The target is a DUF6088 family protein from Bacteroidales, or possibly one domain of it. The site in question spans strands, the loops around them and short stretches of helix, mixing hydrophobic side chains with charged ones. The binder is a nanobody, numbered sequentially along its chain rather than by an antibody convention.

Target sequence: MPSIEENILTAIKAKGRGSIFFPSDFTSYGEVKAIGKSLERLTAKGDIIRLARGIYLYPEIDTVLGLGILMPSGKATQL

Starting nanobody: DVQLQASGGGSVQAGGSLRLSCVASQNLSGRYIMGWYRQVPGSQRERVALIVLDFVYYAGSVEGRFTISRDNAKNSIYLQMNNLKPEDSAVYYCRAVNGRTYWGQGTQVTVSS

Predicted complex (target, then binder):
């Protein structure tokens, strides 16, 4: 059986790069705590970017930034 | 299907200002990343400014001179371009993306010295 994390990543990829999502998008996937841990692990692995608390981006790939649409110096408020 | 209409391009002298507008066919305030890109012939389209939720991004070459803004009541974004330089001359495109990308038609900006 796919893990909660695997199911979340599959859904994110199916949506496509340049999409924004929230933990509430995945409430049907499992318990809130497990969803949160899954998003933390996906962020740590570089699959997604956390823009702010509870706001995530599946980045576009951009050769300038190397791993998609990363905000310079990681400053979300300055995007 | 999202349709975007960009306008506001024109010719100005260096140091001048222009304001670009991009009107969307529907409300995009939620989960869309919207922004402005520009392209000179023979080069890749480059990112100029983005807006998503309450976050903005500017390319280093335009920071402090350009301002992106959104008016959700009008389904529009704007690019205020101040202190224009000849190197800002390009075709400017607006873009909306939420897993799928939509482009507007280009609007020409020409800055003469």

Each variant is compared with the incumbent, the best design so far. Every structure and effect here is a model's prediction, and none has been checked in the lab.

What does R31W do in CDR1? The binder's R31 rests against the target's F22 and forms a salt bridge with its D25. The predicted effect is strongly negative, and the model cannot place the variant with confidence. Tryptophan could suit a phenylalanine neighbor, but it has no charge to offer D25, which may be the problem.

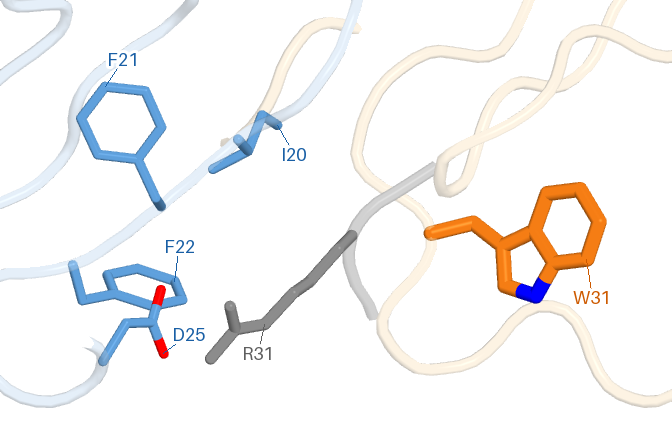
R31W overlaid on the incumbent's pose near target F22 and D25, with the old side chain gray, the new one orange and target residues blue. Only one of the repeated predictions is pictured each time, with dashes for its possible hydrogen bonds; a bond that most other predictions lack is treated as absent in the text.

How about I33L, where the CDR1 isoleucine lies against the target's G18? This variant is predicted to bind more weakly. Leucine contacts the target's L57 instead. The two side chains are equal in size and both hydrophobic, so the position of the branch probably matters.

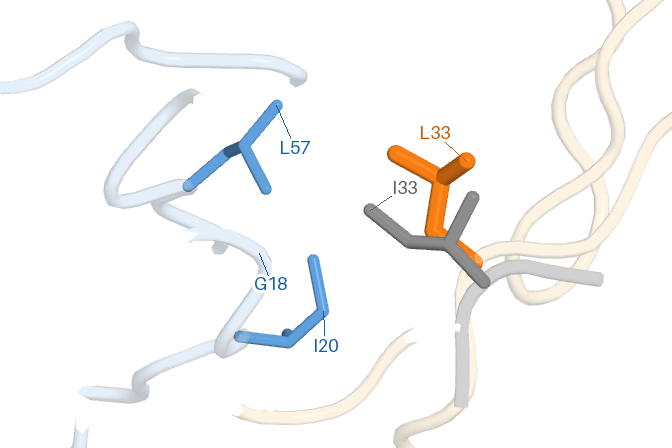
I33L beside target G18, I20 and L57.

Can R31Y stand in for the arginine that touches target F22 and D25? It is a much poorer predicted binder, with no reliable placement. Tyrosine can donate a hydrogen bond, but that seems no substitute for a positive charge.

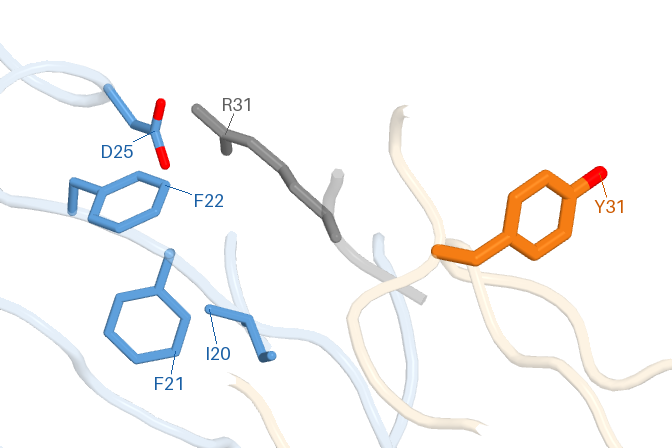
R31Y overlaid on the incumbent's pose near target F22 and D25.

What happens with G99A? This CDR3 glycine hydrogen-bonds to the target's G18, backbone to backbone. The mutation is predicted to be highly deleterious, leaving the binding mode uncertain. Glycine allows backbone angles that other residues resist, and the loop may rely on them.

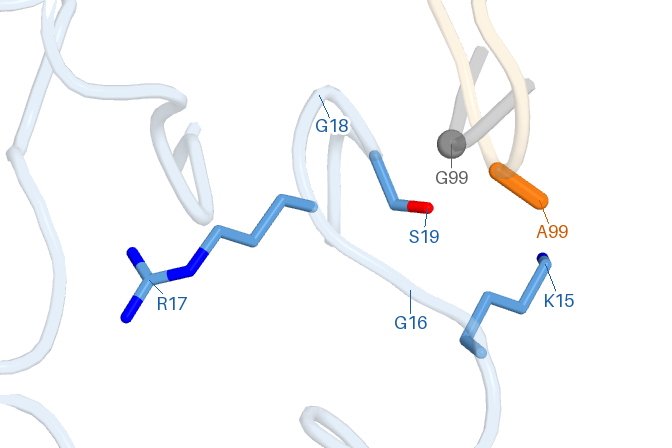
G99A beside target K15 through S19.

And F55L, in CDR2, where the phenylalanine leans on the target's A52? The predicted effect is positive, and this variant becomes the incumbent. Leucine keeps that contact and also reaches target L51 and Q78. Elsewhere, binder I33 moves from target G18 to I20, while framework residues Q44 and R45 pick up target V64 and L65. A smaller, nonplanar side chain may let the whole nanobody settle more snugly.

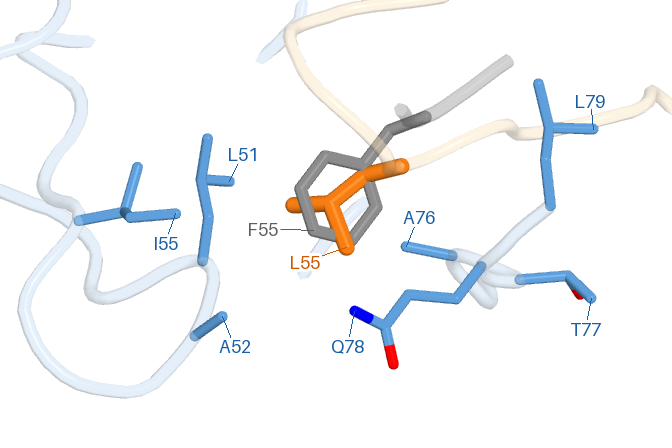
F55L among target L51, A52 and Q78.

What does L55P make of that leucine's contacts with target L51, A52 and Q78? The variant is predicted to bind more weakly. Proline makes no lasting contact and the nanobody shifts, gaining a salt bridge from its R47 to target D62 but losing the contacts with target V64 and L65. Proline probably lacks the reach, and it also constrains the backbone.

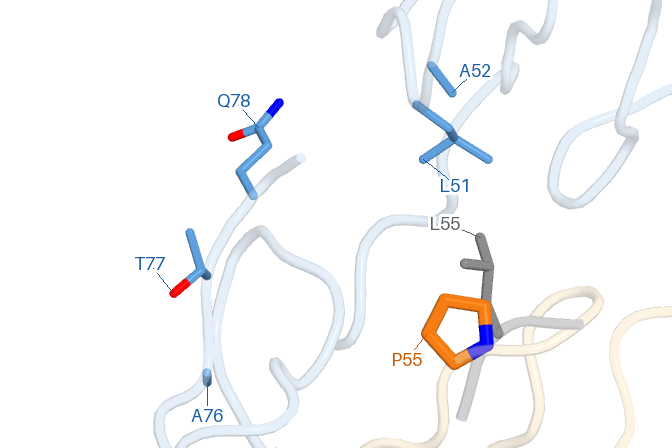
L55P near target L51, A52 and Q78.

How does I33T fare, with the isoleucine now against target I20 and L67? It is a poorer predicted binder. Threonine only grazes target G18 and I20, and binder Y57 trades target L70 for P72. Threonine branches like isoleucine, but is likely too short and polar for these neighbors.

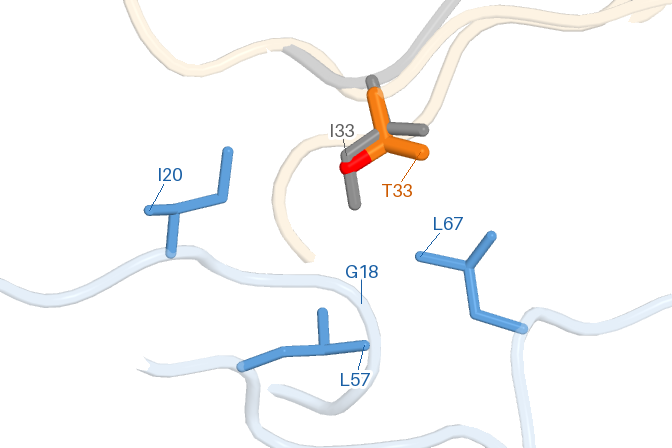
I33T near target G18, I20 and L67.

What about N98D, at a CDR3 asparagine that hydrogen-bonds to the target's K15? The predicted effect is strongly negative. Aspartate might be expected to pair with lysine, yet it merely brushes target K15, G18 and S19, and binder R47 loses a hydrogen bond to the backbone of target G66. Perhaps the charge is costly to shield from water, or the loop needs asparagine's hydrogen-bond donor.

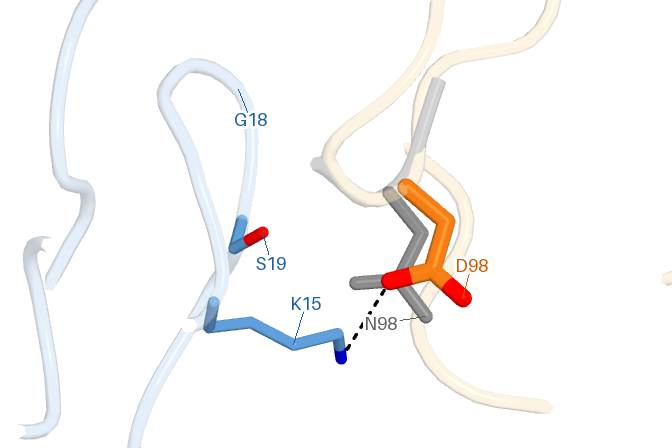
N98D beside target K15, G18 and S19.

How does R31W behave on the F55L background, where the arginine touches target I20 as well as F22 and D25? It is again predicted to be highly deleterious, with no trustworthy pose. The need for arginine appears to survive the change in CDR2.

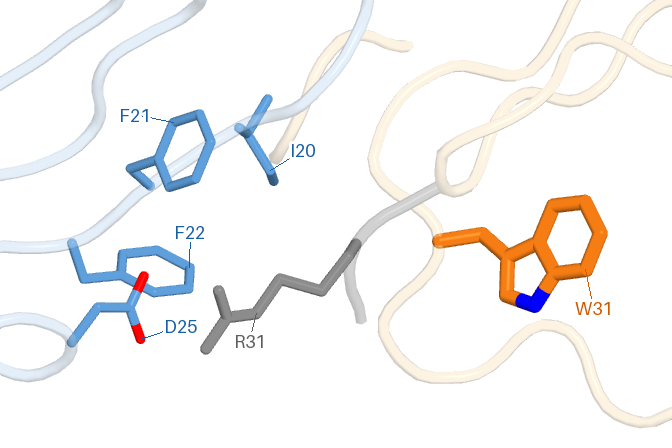
R31W overlaid on the F55L design's pose near target I20, F22 and D25.

What comes of Y57L, replacing a CDR2 tyrosine that lies against target L70 and K75? Predicted binding is weaker. Leucine makes only glancing contact with target I69, and the neighboring binder V56 loses target L79. The longer, flatter ring probably covers surface that leucine cannot.

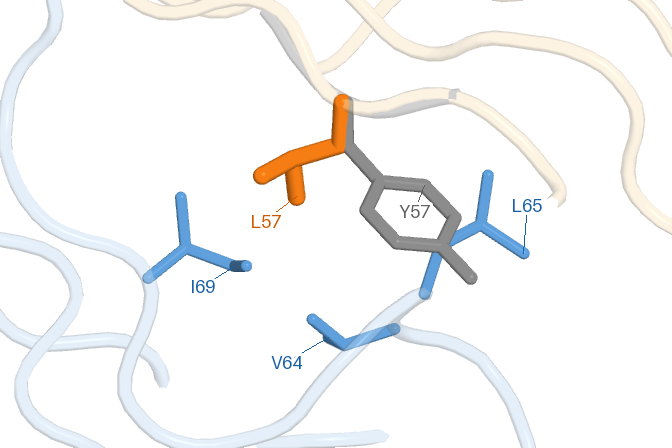
Y57L near target V64, L65 and I69, with the previous binder overlaid on the new pose.

Does V52T matter, given that this CDR2 valine sits against the target's I20? The variant is predicted to bind far more weakly, and the model finds no convincing pose. Threonine is nearly valine's shape, so the likely cost is a hydroxyl in a hydrophobic spot.

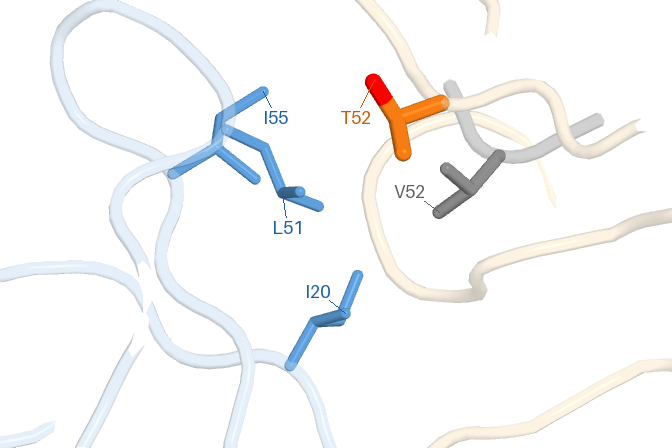
V52T near target I20, L51 and I55.

What is the effect of L50I, at a CDR2 leucine touching the target's L70? It is predicted to be neutral, so the incumbent stays. Isoleucine keeps the same contact, suggesting that either branching pattern will do here.

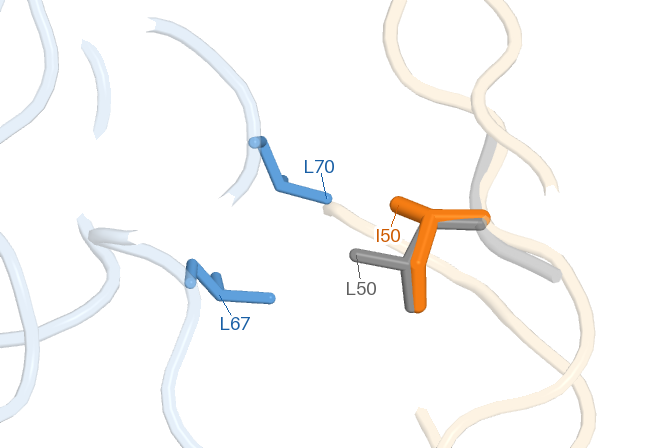
L50I beside target L67 and L70.

What if I33W puts a large ring where isoleucine meets target I20 and L67? The predicted effect is negative. Tryptophan hydrogen-bonds to the backbone of target G18 and touches E60 and L67, and the binder gains some contacts elsewhere. But this position loses target I20, and binder Q44 loses target V64. The added contacts apparently do not make up for isoleucine's fit.

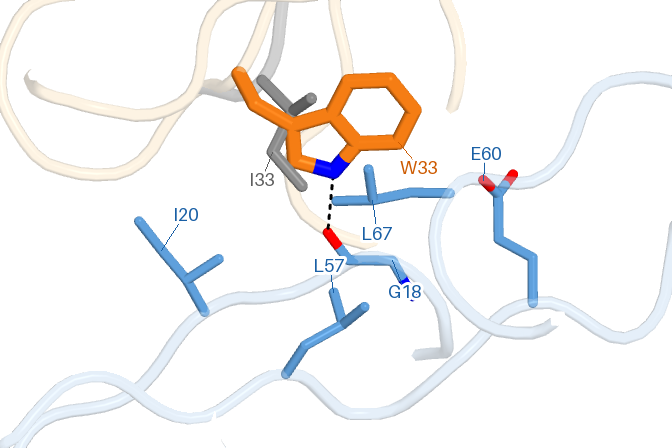
I33W among target G18, I20, E60 and L67.

And R31G, which removes the side chain facing target I20, F22 and D25? This is a far poorer predicted binder, with no dependable placement. Since glycine fares as badly as the aromatics, bulk alone is an unlikely explanation. All of them lack arginine's charge.

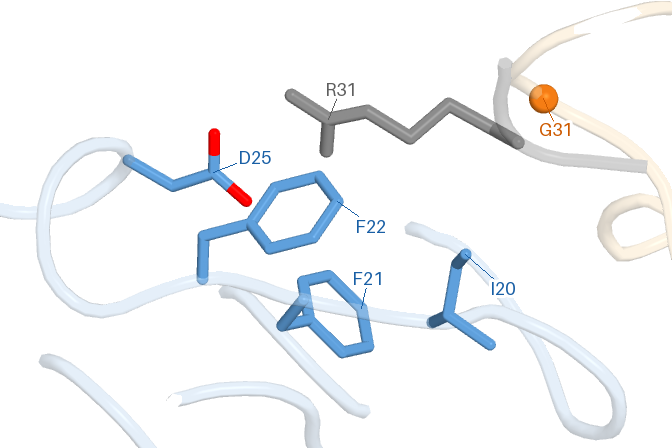
R31G overlaid on the incumbent's pose near target I20, F22 and D25.

How does G99N do, with the glycine's backbone now hydrogen-bonded to target S19? It is predicted to be deleterious. Asparagine bonds to the backbone of target K15 and touches G16, while binder T101 gains a hydrogen bond to target E60. Asparagine adopts glycine-like backbone angles more readily than alanine does, which might explain why this loss is milder than G99A's, though the backgrounds differ.

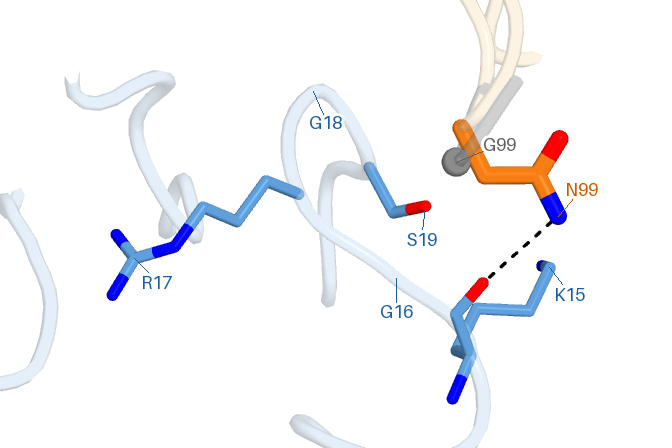
G99N beside target K15, G16 and S19.

What does I33H bring to the isoleucine's spot between target I20 and L67? The variant is predicted to bind much more weakly. Histidine keeps target I20 and bonds to the G18 backbone, but the binder loses its contacts with target V64, L65 and L70. A polar ring seems to unsettle the surrounding interface.

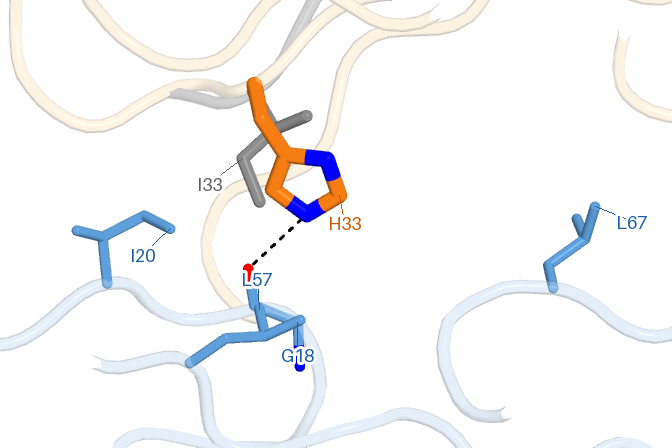
I33H near target G18, I20 and L67.

What about R95P? This CDR3 arginine forms a salt bridge with target E60 and a hydrogen bond to the L65 backbone. The predicted effect is negative. Proline has no persistent target contact, and binder Q44 and R45 let go of target V64 and L65. Lost charge and a distorted backbone could both contribute.

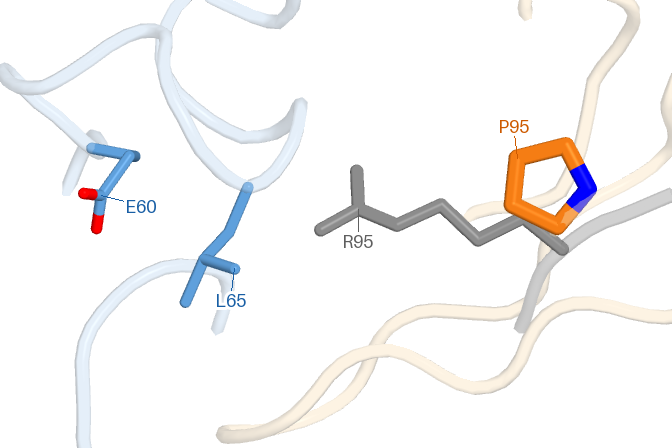
R95P near target E60 and L65.

Does G30A make a difference, at a CDR1 glycine with no regular target contact? It is predicted to be beneficial, and it joins F55L in the incumbent. Alanine makes no regular contact either, and binder W103 loses target L65, so the contacts do not explain the gain. Alanine may steady the loop next to binder R31, but that is conjecture.

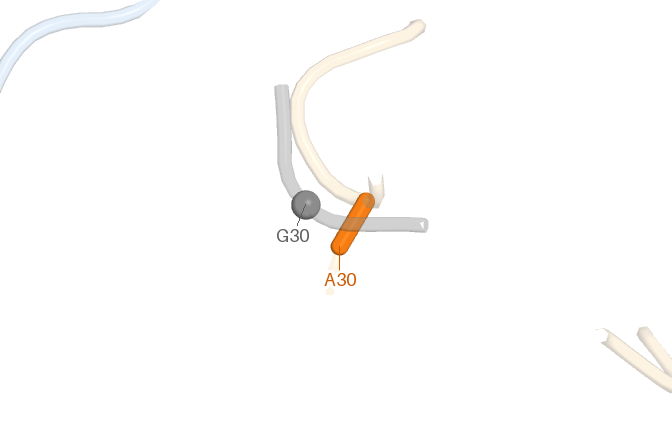
G30A, with no target residue close enough to be drawn.

How does V97R fare, where the CDR3 valine rests on the target's G18? It is a much poorer predicted binder. Arginine keeps that contact, bonds to the backbone of target R17 and forms a salt bridge with E60. However, binder G99 switches its backbone partner from target R17 to G18, and binder R45 loses target L65. The long side chain may displace the loop and compete with binder R95 for the same glutamate.

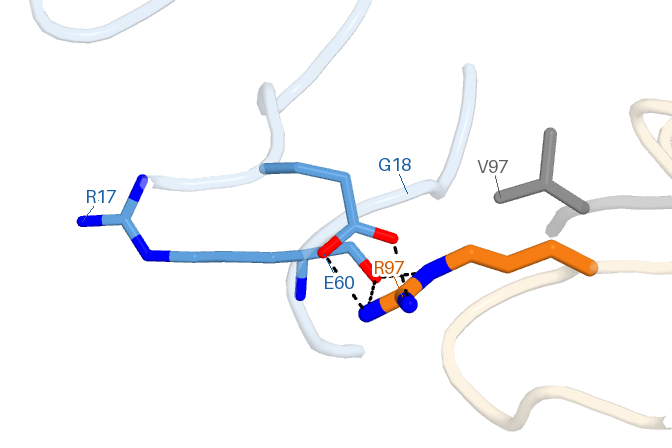
V97R beside target R17, G18 and E60.

The best design overall is G30A/F55L, a far better predicted binder than the start, with a confidently modelled interface.

Final nanobody: DVQLQASGGGSVQAGGSLRLSCVASQNLSARYIMGWYRQVPGSQRERVALIVLDLVYYAGSVEGRFTISRDNAKNSIYLQMNNLKPEDSAVYYCRAVNGRTYWGQGTQVTVSS

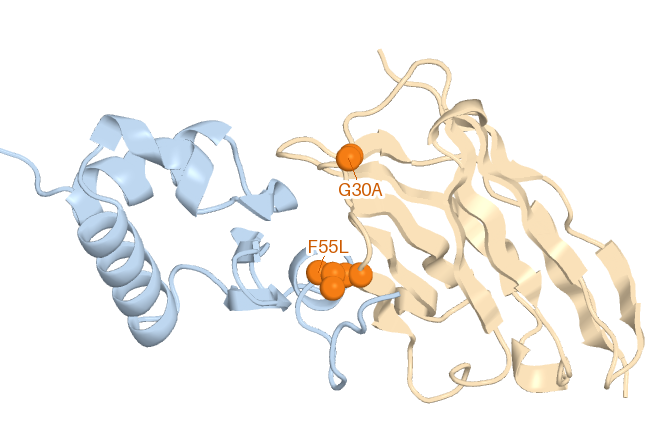
The final complex, with the target pale blue, the binder pale orange and the G30A/F55L side chains as orange spheres.

So what does this target want? The predictions favor a hydrophobic center around its I20, covered by binder I33, V52 and L53, with isoleucine preferred at 33 and valine at 52. They favor arginines at binder positions 31 and 95, paired with target D25 and E60. In CDR3, a compact V97, a neutral N98 and a flexible G99 suit the target's R17 to S19 stretch.

In CDR2, the predictions favor leucine at 55, against target L51, A52 and Q78, along with tyrosine at 57 and either leucine or isoleucine at 50. Binder D54 and V56 make backbone hydrogen bonds with target L79 and T77, though neither was varied. In CDR1, alanine is preferred to glycine at 30.

The predictions disfavor polar groups or rings in the hydrophobic center, new charges at binder positions 97 and 98, proline at 55 or 95, and replacing R31 or G99. An extra hydrogen bond or salt bridge is no guarantee of better predicted binding, so check what the rest of the interface gives up for it.